Substitutions in a nanobody against bacterial peptidyl-tRNA hydrolase

Target, bacterial peptidyl-tRNA hydrolase: MKMYILVRDDIPLGFAMVAVAHASLAGYLKFQESPEVKEWLSGPFFKAVCKVNPKEFENAKLVPDHVVLTESALGNQEVAIVFKPRIEWPKMFKFLKLYREAPSVSPAGATDA

Starting nanobody (numbered sequentially, not by an antibody scheme): QVQLVESGGGLVQAGGSLRLSCAASGFTISSYSTHWYRQAPGKEREWVAAINAKGDRTHYADSVKGRFTISRDNAKNTVYLQMNSLKPEDTAVYYCNVDNKFELGKLLDYWGQGTQVTVSS

Computed backbone of the complex, before any changes:
């Protein structure tokens, strides 16, 4: 069971990092009373942070149980979208790319963002 | 005074049709994706359909696909759910929602009061 956070691919890295932090908190605050979040918190509470283009971002809004994050320093641009944790995901999530920097860092590989 | 008001529910025989309306006031619905949910007595609220802000993309739950159509009229600040080939299983209170933004440190989470749909066999 994962919390997906989708981040716009057209914003600076510093804004993307803050957006992920805000998205994680906003997703919890919105859905904290749900059975899914309670179950998610009882385990390793995995997150998947994905990089999306504007079209993928708009399509993601069709998936229920989410919160869109805006950034005032970017003119209230929509910068991230976070989803309530769940087991089954729409097909579009299967094709999303994890948010990764250019070449991988040192020998210890990361599994999720 | 932000409000979503659902209307168009009622009693209909199986195989019949209804059109639900979700009218927004106090904000512009065309800035949001809009979702329909339903809740039958003693059951959890179930997602039904979604339409994006532009109105050119839609998504449906498997249980209603091919029978229900979501649409929008942004000039009227309203989203619709056309329900055809209704079944007794569709009996529920139907809600619309635009719960998709966190701005300036607060959640913008708008729900309507709901409209009852009852499908008799």
């Amino acid at each position: 069971m994962k919390m997906y956070i989708l981040v716009r691919d057209d914003i600076p890295l510093g804004f993307a990092m803050v957006a992920v932090a805000h998205a994680s908190l906003a997703g919890y605050l919105k859905f904290q009373e749900s059975p899914e979040v309670k179950e998610w918190l009882s385990g390793p509470f995995f997150k998947a942070v994905c990089k999306v283009n504007p079209k993928e971002f708009e399509n993601a809004k069709l998936v229920p149980d989410h919160v869109v994050l805006t950034e005032s320093a970017l003119g209230n641009q929509e910068v991230a979208i976070v989803f309530k944790p769940r087991i089954e995901w729409p097909k579009m999530f299967k094709f999303l790319k994890l948010y990764r920097e250019a070449p991988s860092v040192s020998p210890a590989g990361a599994t999720d963002a | 005074q932000v409000q979503l008001v659902e209307s168009g529910g009622g009693l209909v025989q199986a195989g019949g049709s209804l059109r639900l309306s979700c009218a927004a006031s106090g904000f512009t619905i065309s800035s949001y994706s809009t979702h329909w949910y339903r809740q039958a007595p003693g059951k959890e609220r179930e997602w039904v359909a979604a339409i994006n802000a532009k109105g050119d993309r839609t998504h449906y739950a498997d249980s209603v696909k091919g029978r229900f159509t979501i649409s929008r009229d942004n000039a009227k600040n309203t989203v619709y759910l056309q329900m055809n080939s209704l079944k007794p299983e569709d009996t529920a209170v139907y809600y619309c929602n635009v719960d998709n933004k966190f701005e300036l440190g607060k959640l913008l989470d708008y729900w309507g009061q709901g409209t009852q749909v009852t499908v008799s066999s």

All structures and effects on binding described here are computed predictions, not measurements.

In round 1, Ser33→Arg/His35→Tyr in the nanobody's CDR1 is predicted to be strongly deleterious. In the starting design, Ser33 rests against target Lys61, while His35 hydrogen-bonds to that lysine's backbone and touches target Leu62. The variant cannot be placed reliably on the target. A long cation beside a lysine may be unfavorable, but the two changes are not separated. The starting design remains the reference.

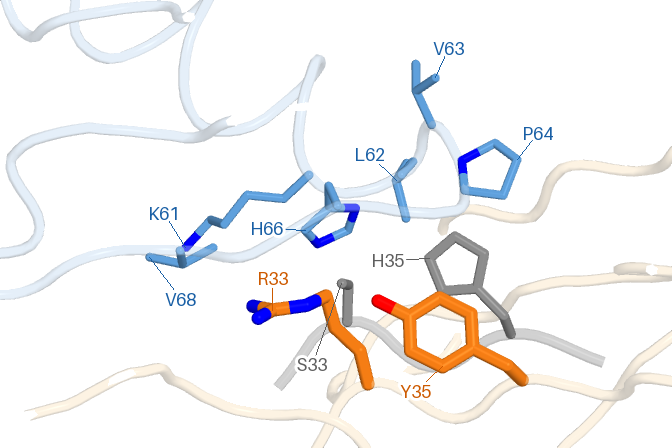
Ser33→Arg/His35→Tyr near target Lys61, Leu62 and Pro64, with old side chains in gray, new ones in orange and target residues in blue. Here and below, any dashes link polar atoms that lie close in one sampled model; only those that persist from model to model count as bonds in the text.

Round 2, Ser33→Thr/Ile51→Thr, is predicted to be neutral. Thr33 meets target Lys61 as serine does, and CDR2 position 51 only grazes target Leu62 with either side chain. Neither substitution is kept.

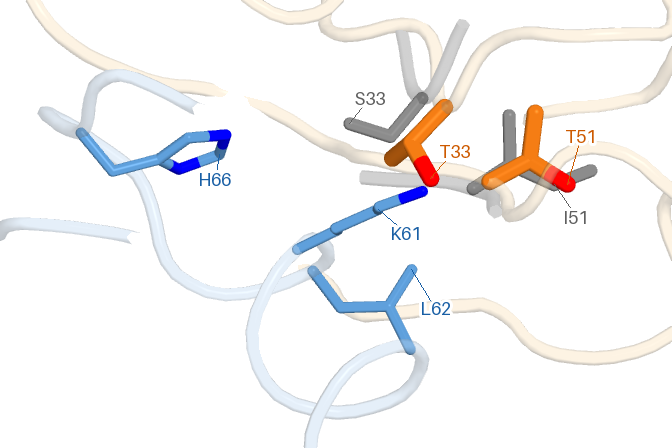
Ser33→Thr/Ile51→Thr with target Lys61, Leu62 and His66.

Ser33→Ala/Lys101→Arg, in round 3, is predicted to be beneficial and becomes the reference. Ala33 holds the contact with target Lys61 without a hydroxyl. In CDR3, Arg101 preserves the lysine's salt bridge to target Glu78 and also lies against target Val68, though it comes near the like charge of Lys61. The extra packing may help, but either substitution could be responsible.

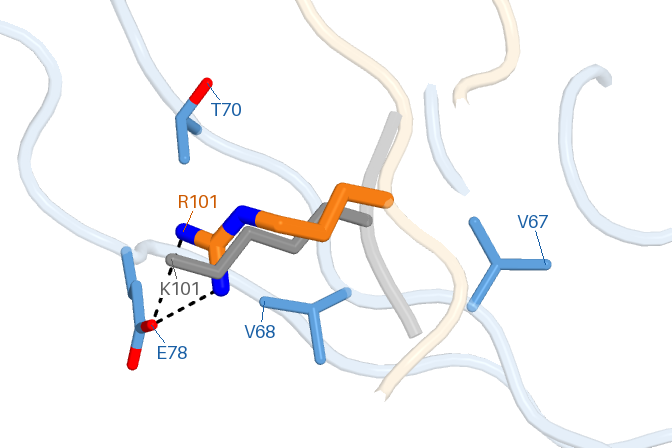
Lys101→Arg beside target Val68, Thr70 and Glu78.

For round 4, His35→Phe/Arg101→Leu is predicted to be strongly deleterious, and the reference stands. No dependable complex emerges. Phenylalanine cannot make the histidine's hydrogen bond to the target Lys61 backbone, and leucine cannot pair with target Glu78, so the loss of either polar anchor could contribute.

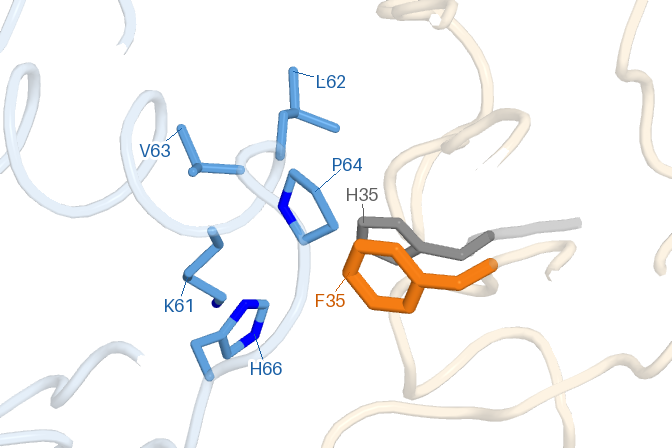
His35→Phe near target Lys61, Leu62 and Pro64.

Round 5 brings Thr28→Ser in CDR1 and Leu108→Tyr in CDR3, a pair predicted to be beneficial and carried forward. Neither position touches the target consistently, before or after. Elsewhere, binder Asp109 now packs against target Lys30, and binder Arg101 no longer crowds target Lys61. Any effect is presumably indirect, perhaps through loop shape.

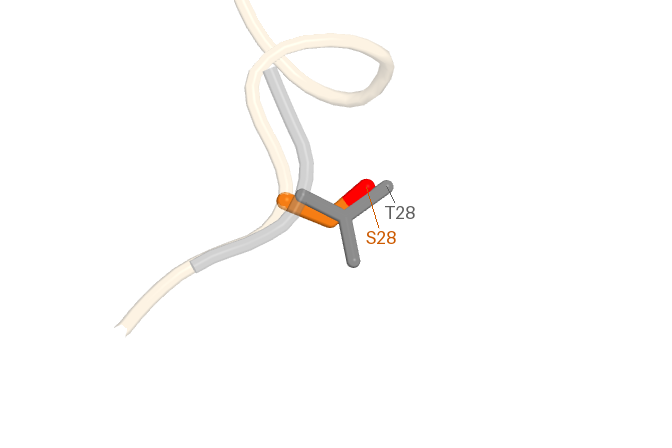
Thr28→Ser, with no target residue close enough to be drawn.

In round 6, Asn100→Ala in CDR3 is predicted to be beneficial on its own and joins the reference. Alanine gives up the asparagine's hydrogen bond to the target His66 backbone, but keeps the main-chain pairing with target Val68 and the contact with Val67, and gains one with Lys30. Binder Asp99 settles against target His66, while binder Glu103 loosens from target Thr70. A small nonpolar group seems to fit between the valine and the lysine's hydrocarbon stem better than an amide does.

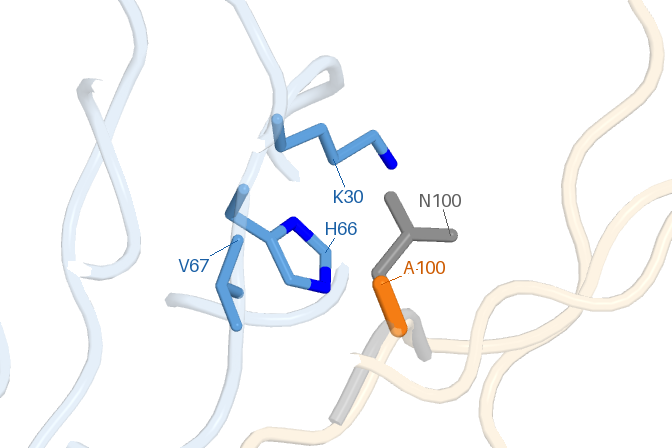
Asn100→Ala among target Lys30, His66 and Val67.

His35→Tyr/His59→Gly, in round 7, is predicted to be neutral and is not adopted. Tyr35 retains the hydrogen bond to the target Lys61 backbone and trades packing on Leu62 and Pro64 for packing and a hydrogen bond with His66. In CDR2, Gly59 loses only a faint touch on target Leu62, and binder Ala33 and Asp99 lose contact with target Lys61. Tyrosine is tolerated here, which points toward Arg33, or its combination with Tyr35, as the problem in round 1.

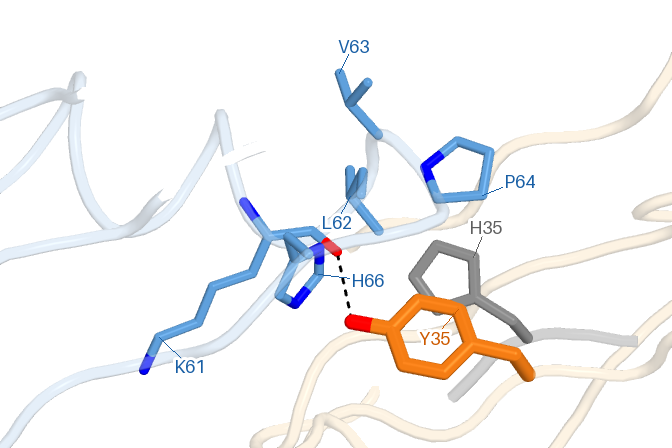
His35→Tyr beside target Lys61, Leu62, Pro64 and His66.

Round 8, Arg101→Lys/Asp109→His, is predicted to be strongly deleterious and is discarded. Lys101 still forms the salt bridge with target Glu78 but no longer packs against it. His109 hydrogen-bonds to target Lys30 where aspartate makes a salt bridge. Target Leu29 also loses binder Phe102 and gains binder Leu107. Losing the charge pair with Lys30 is a plausible cause, although the change at 101 may share the cost.

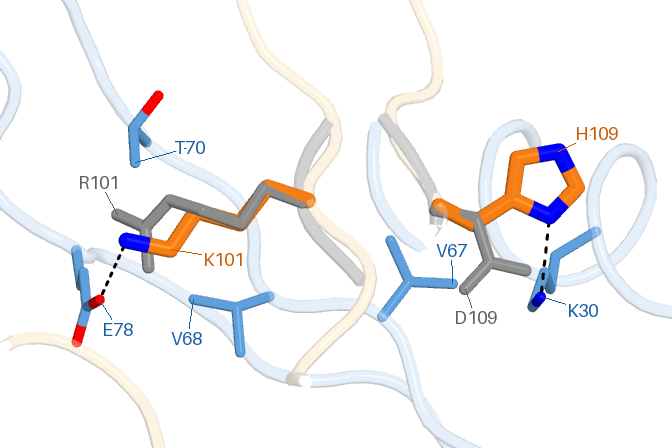
Arg101→Lys/Asp109→His with target Lys30, Val68 and Glu78.

The single substitution of round 9, Ala33→Trp, is predicted to be strongly deleterious, so alanine stays. Tryptophan keeps the contact with target Lys61, reaches Leu62 and hydrogen-bonds to Glu58. However, binder Ala50 and Asn52 come away from target Leu62, and binder Asp99 from target Lys61. The bulky indole appears to make its own contacts by displacing those of its neighbors.

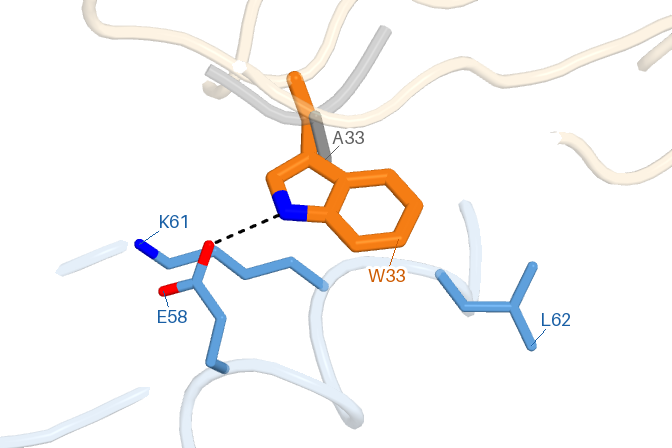
Ala33→Trp against target Glu58, Lys61 and Leu62.

In round 10, Asn52→Phe/Leu107→Asp is predicted to be strongly deleterious and is dropped. In the reference, Asn52 in CDR2 lies on target Leu62, and Leu107 in CDR3 covers target Lys30 and Val67. The variant has no well-defined placement. A large ring may crowd Leu62, or a carboxylate may be costly to bury against Val67.

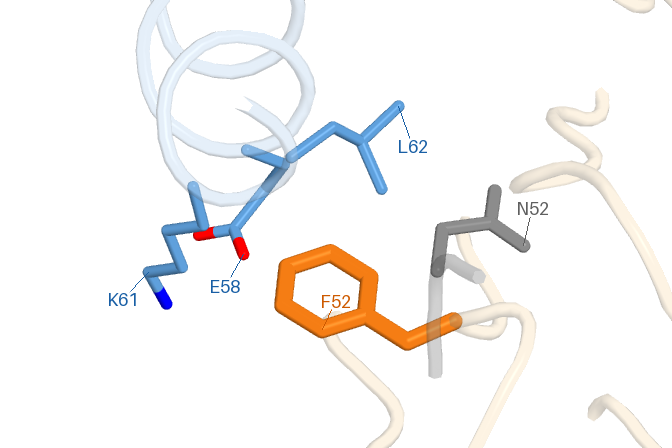
Asn52→Phe near target Glu58, Lys61 and Leu62.

Lys54→Ser/Ala100→Asn, in round 11, is predicted to be strongly deleterious, leaving the reference unchanged. CDR2 position 54 has no lasting target contact in either form. Asn100 regains the hydrogen bond to the target His66 backbone but loses target Lys30. Binder Glu103 returns to target Thr70, and binder Phe102 leaves target Leu29. This agrees with the preference for alanine in round 6, though Ser54 may contribute.

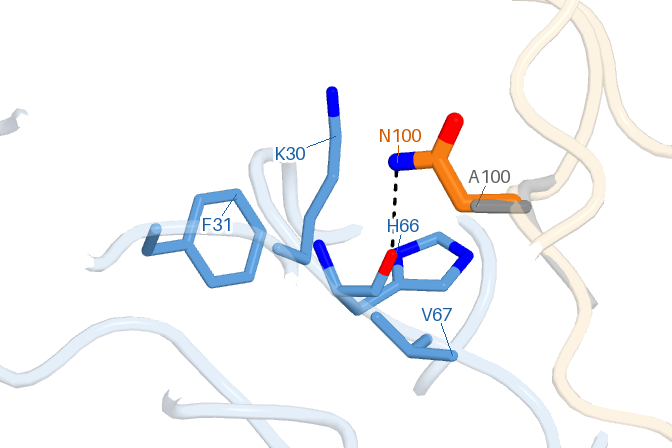
Ala100→Asn among target Lys30, His66 and Val67.

Round 12, His59→Glu/Glu103→Asn, is predicted to be beneficial and gives a new reference. Binder Glu59 packs against target Leu62, which histidine only brushes. In CDR3, Glu103 hardly reaches target Thr70, whereas Asn103 sits against it and hydrogen-bonds to both its side chain and its backbone. Binder Leu104 gains target Ser72, and binder Arg101 lies on target Val68, again near Lys61, while binder Asp99 packs less on target His66. The short amide seems well matched to the threonine, but its share of the gain is not isolated.

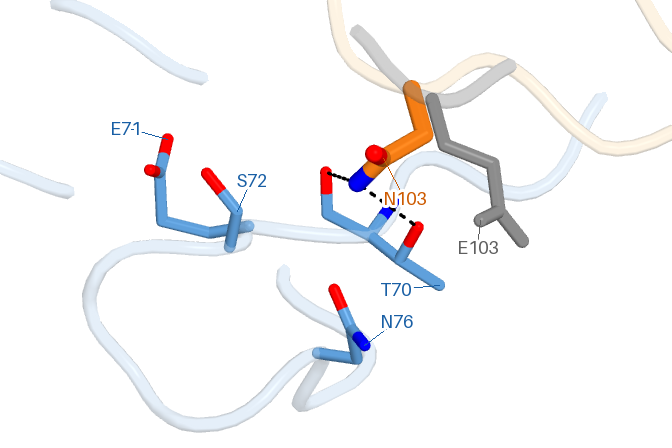
Glu103→Asn beside target Thr70, Glu71 and Ser72.

For round 13, Arg101→Leu/Phe102→Leu is predicted to be deleterious and is not retained. Leu101 touches target Val68 and Thr70 but forfeits the salt bridge with Glu78. Leu102 maintains the main-chain hydrogen bonds to target Val68 and Thr70 and the packing on Ala26 and Leu69, yet falls short of Leu29. Intact backbone pairing apparently does not offset the lost charge and the smaller hydrophobic side chain.

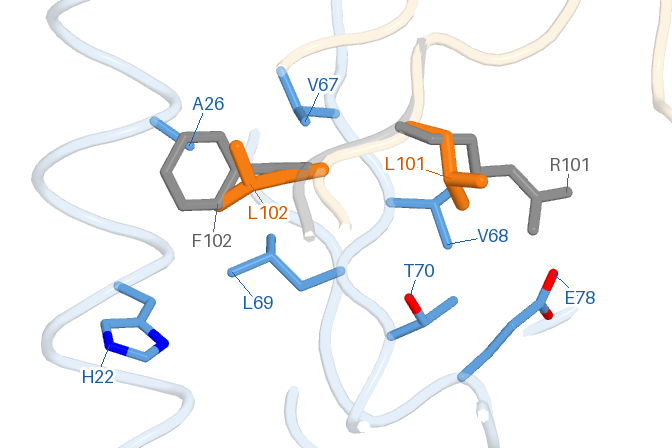
Arg101→Leu/Phe102→Leu with target Ala26, Val68, Leu69, Thr70 and Glu78.

In round 14, Arg57→Ser in CDR2 is predicted to be neutral. Arginine hydrogen-bonds to target Asn59 and leans on target Leu62, whereas serine only skims Leu62. These contacts therefore seem dispensable, although the reference keeps Arg57.

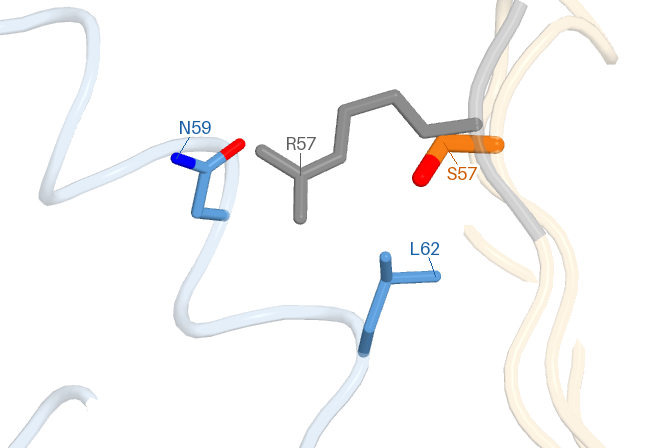
Arg57→Ser near target Asn59 and Leu62.

Ala33→His, in round 15, is predicted to be neutral and is not taken up. Histidine keeps the contact with target Lys61, adds Leu62 and hydrogen-bonds to the Glu58 backbone. Unlike tryptophan, it leaves the neighboring contacts in place, which suggests room for a small ring but little to gain from one.

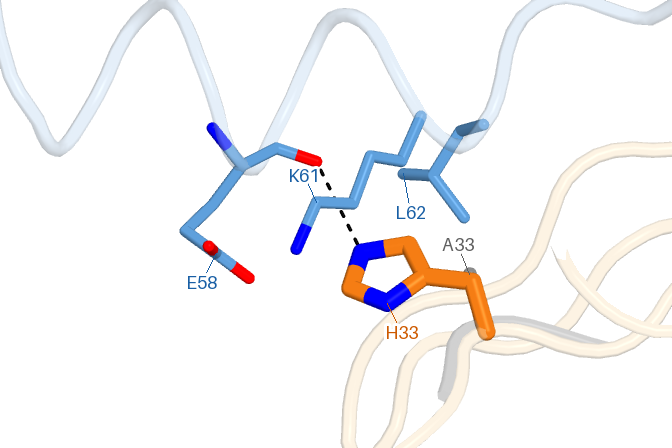
Ala33→His against target Glu58, Lys61 and Leu62.

Round 16, Arg57→Leu/Phe102→Val, is predicted to be deleterious and is set aside. Leu57 stays on target Leu62 but loses the hydrogen bond to target Asn59. Val102 keeps the backbone pairing and touches target Ala26 and Val67, but misses Leu29 and Leu69. Binder Leu107 loses its packing on target Lys30 and Val67, as does binder Asp109 on Lys30. Since serine is tolerated at 57, the shortened side chain at 102 is the likelier cause.

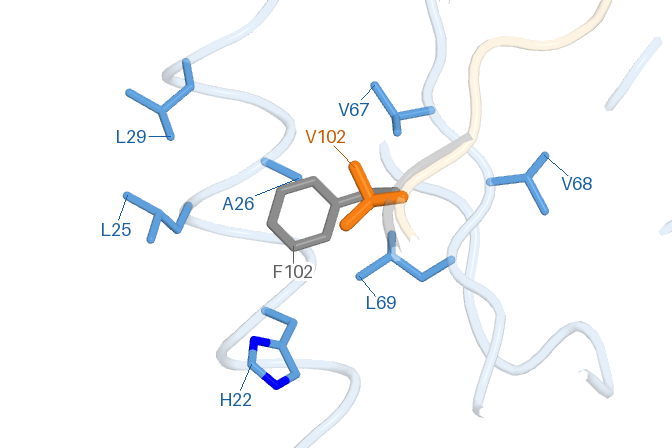
Phe102→Val near target Ala26, Leu29, Val67 and Leu69.

In round 17, His35→Gln/Asn103→Glu is predicted to be deleterious, and the reference holds. Gln35 preserves the hydrogen bond to the target Lys61 backbone but loses the ring's packing on Leu62 and Pro64. Glu103 gives up the hydrogen bonds to target Thr70, and binder Leu104 slips from target Ser72. Both sites lose contacts, so either may account for the decline.

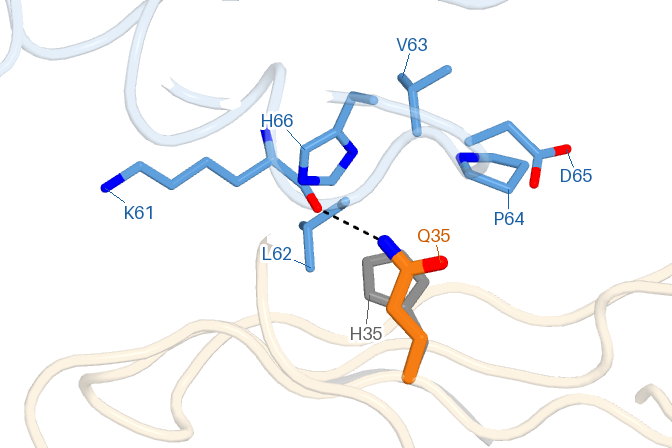
His35→Gln beside target Lys61, Leu62 and Pro64.

Asp99→Tyr/Leu104→Gln, both in CDR3, is predicted to be deleterious in round 18 and is not kept. Asp99 fits against target Lys61 and Val68 and hydrogen-bonds to His66, whereas Tyr99 makes no consistent contact. Gln104 remains on target Ser72 and adds a hydrogen bond to it. The contacts point to position 99, though the pair does not prove it.

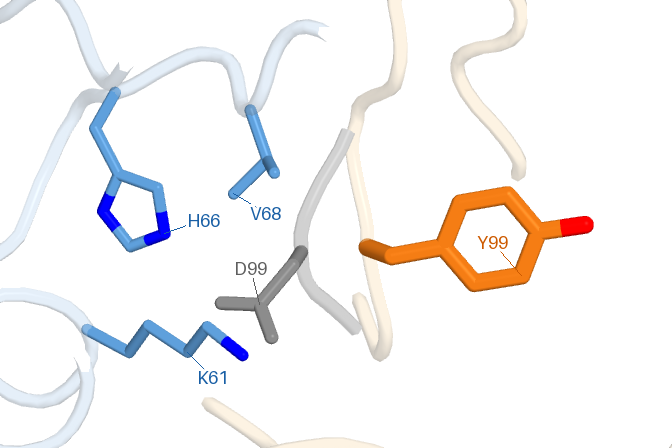
Asp99→Tyr near target Lys61, His66 and Val68.

In round 19, His35→Arg is predicted to be deleterious, so histidine stays. Arginine still hydrogen-bonds to the target Lys61 backbone but does not pack on Leu62 or Pro64. Binder Asp99 gains packing on target His66, and binder Asp109 loses it on target Lys30. As with glutamine, the hydrogen bond alone seems insufficient, since histidine and the tolerated tyrosine both supply a packed ring as well.

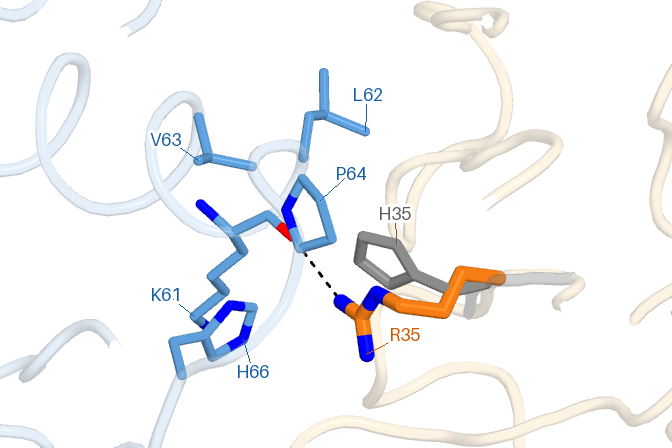
His35→Arg beside target Lys61, Leu62 and Pro64.

The best design is the reference from round 12, carrying Thr28→Ser/Ser33→Ala/His59→Glu/Asn100→Ala/Lys101→Arg/Glu103→Asn/Leu108→Tyr. It is predicted to be far better than the start, with a confidently modelled interface.

Final nanobody: QVQLVESGGGLVQAGGSLRLSCAASGFSISSYATHWYRQAPGKEREWVAAINAKGDRTEYADSVKGRFTISRDNAKNTVYLQMNSLKPEDTAVYYCNVDARFNLGKLYDYWGQGTQVTVSS

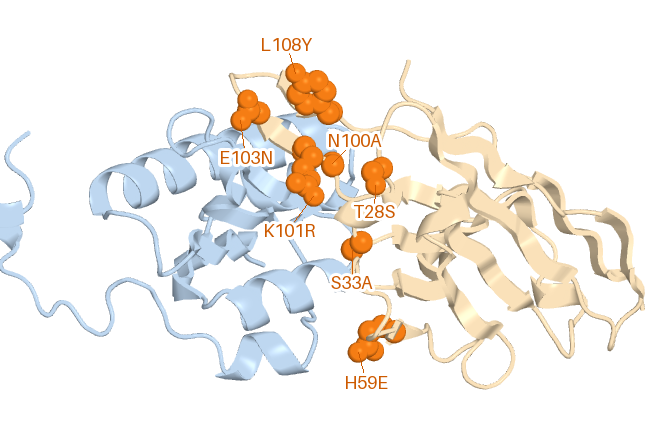
The final complex, with the target in pale blue, the nanobody in pale orange and the side chains that differ from the start as orange spheres.

The predictions favor a binder whose CDR3 pairs its backbone with the target strand at Val68 and Thr70. Along this stretch they prefer a small nonpolar Ala100, a large aromatic Phe102 reaching target Ala26, Leu29 and Leu69, and a short amide at 103 for target Thr70. The better designs also keep binder Asp99 by target His66, Leu107 over target Val67, and complementary charges, with Arg101 facing target Glu78 and Asp109 facing target Lys30. Apart from Ala100, these preferences rest on paired substitutions.

At the target's Lys61 to Asp65 segment, the predictions favor a ring that can hydrogen-bond at binder position 35 and a small to medium side chain at 33. Binder Ala50, Asn52 and Glu59 surround target Leu62, while framework residues Tyr37, Arg45 and Trp47, never varied, engage target Pro64 and Asp65. Position 57 looks permissive. The predictions argue against tryptophan at 33, flexible polar chains at 35, asparagine at 100, smaller aliphatic residues at 102, and the loss of either CDR3 salt bridge. An added hydrogen bond is not expected to help when it costs the surrounding packing.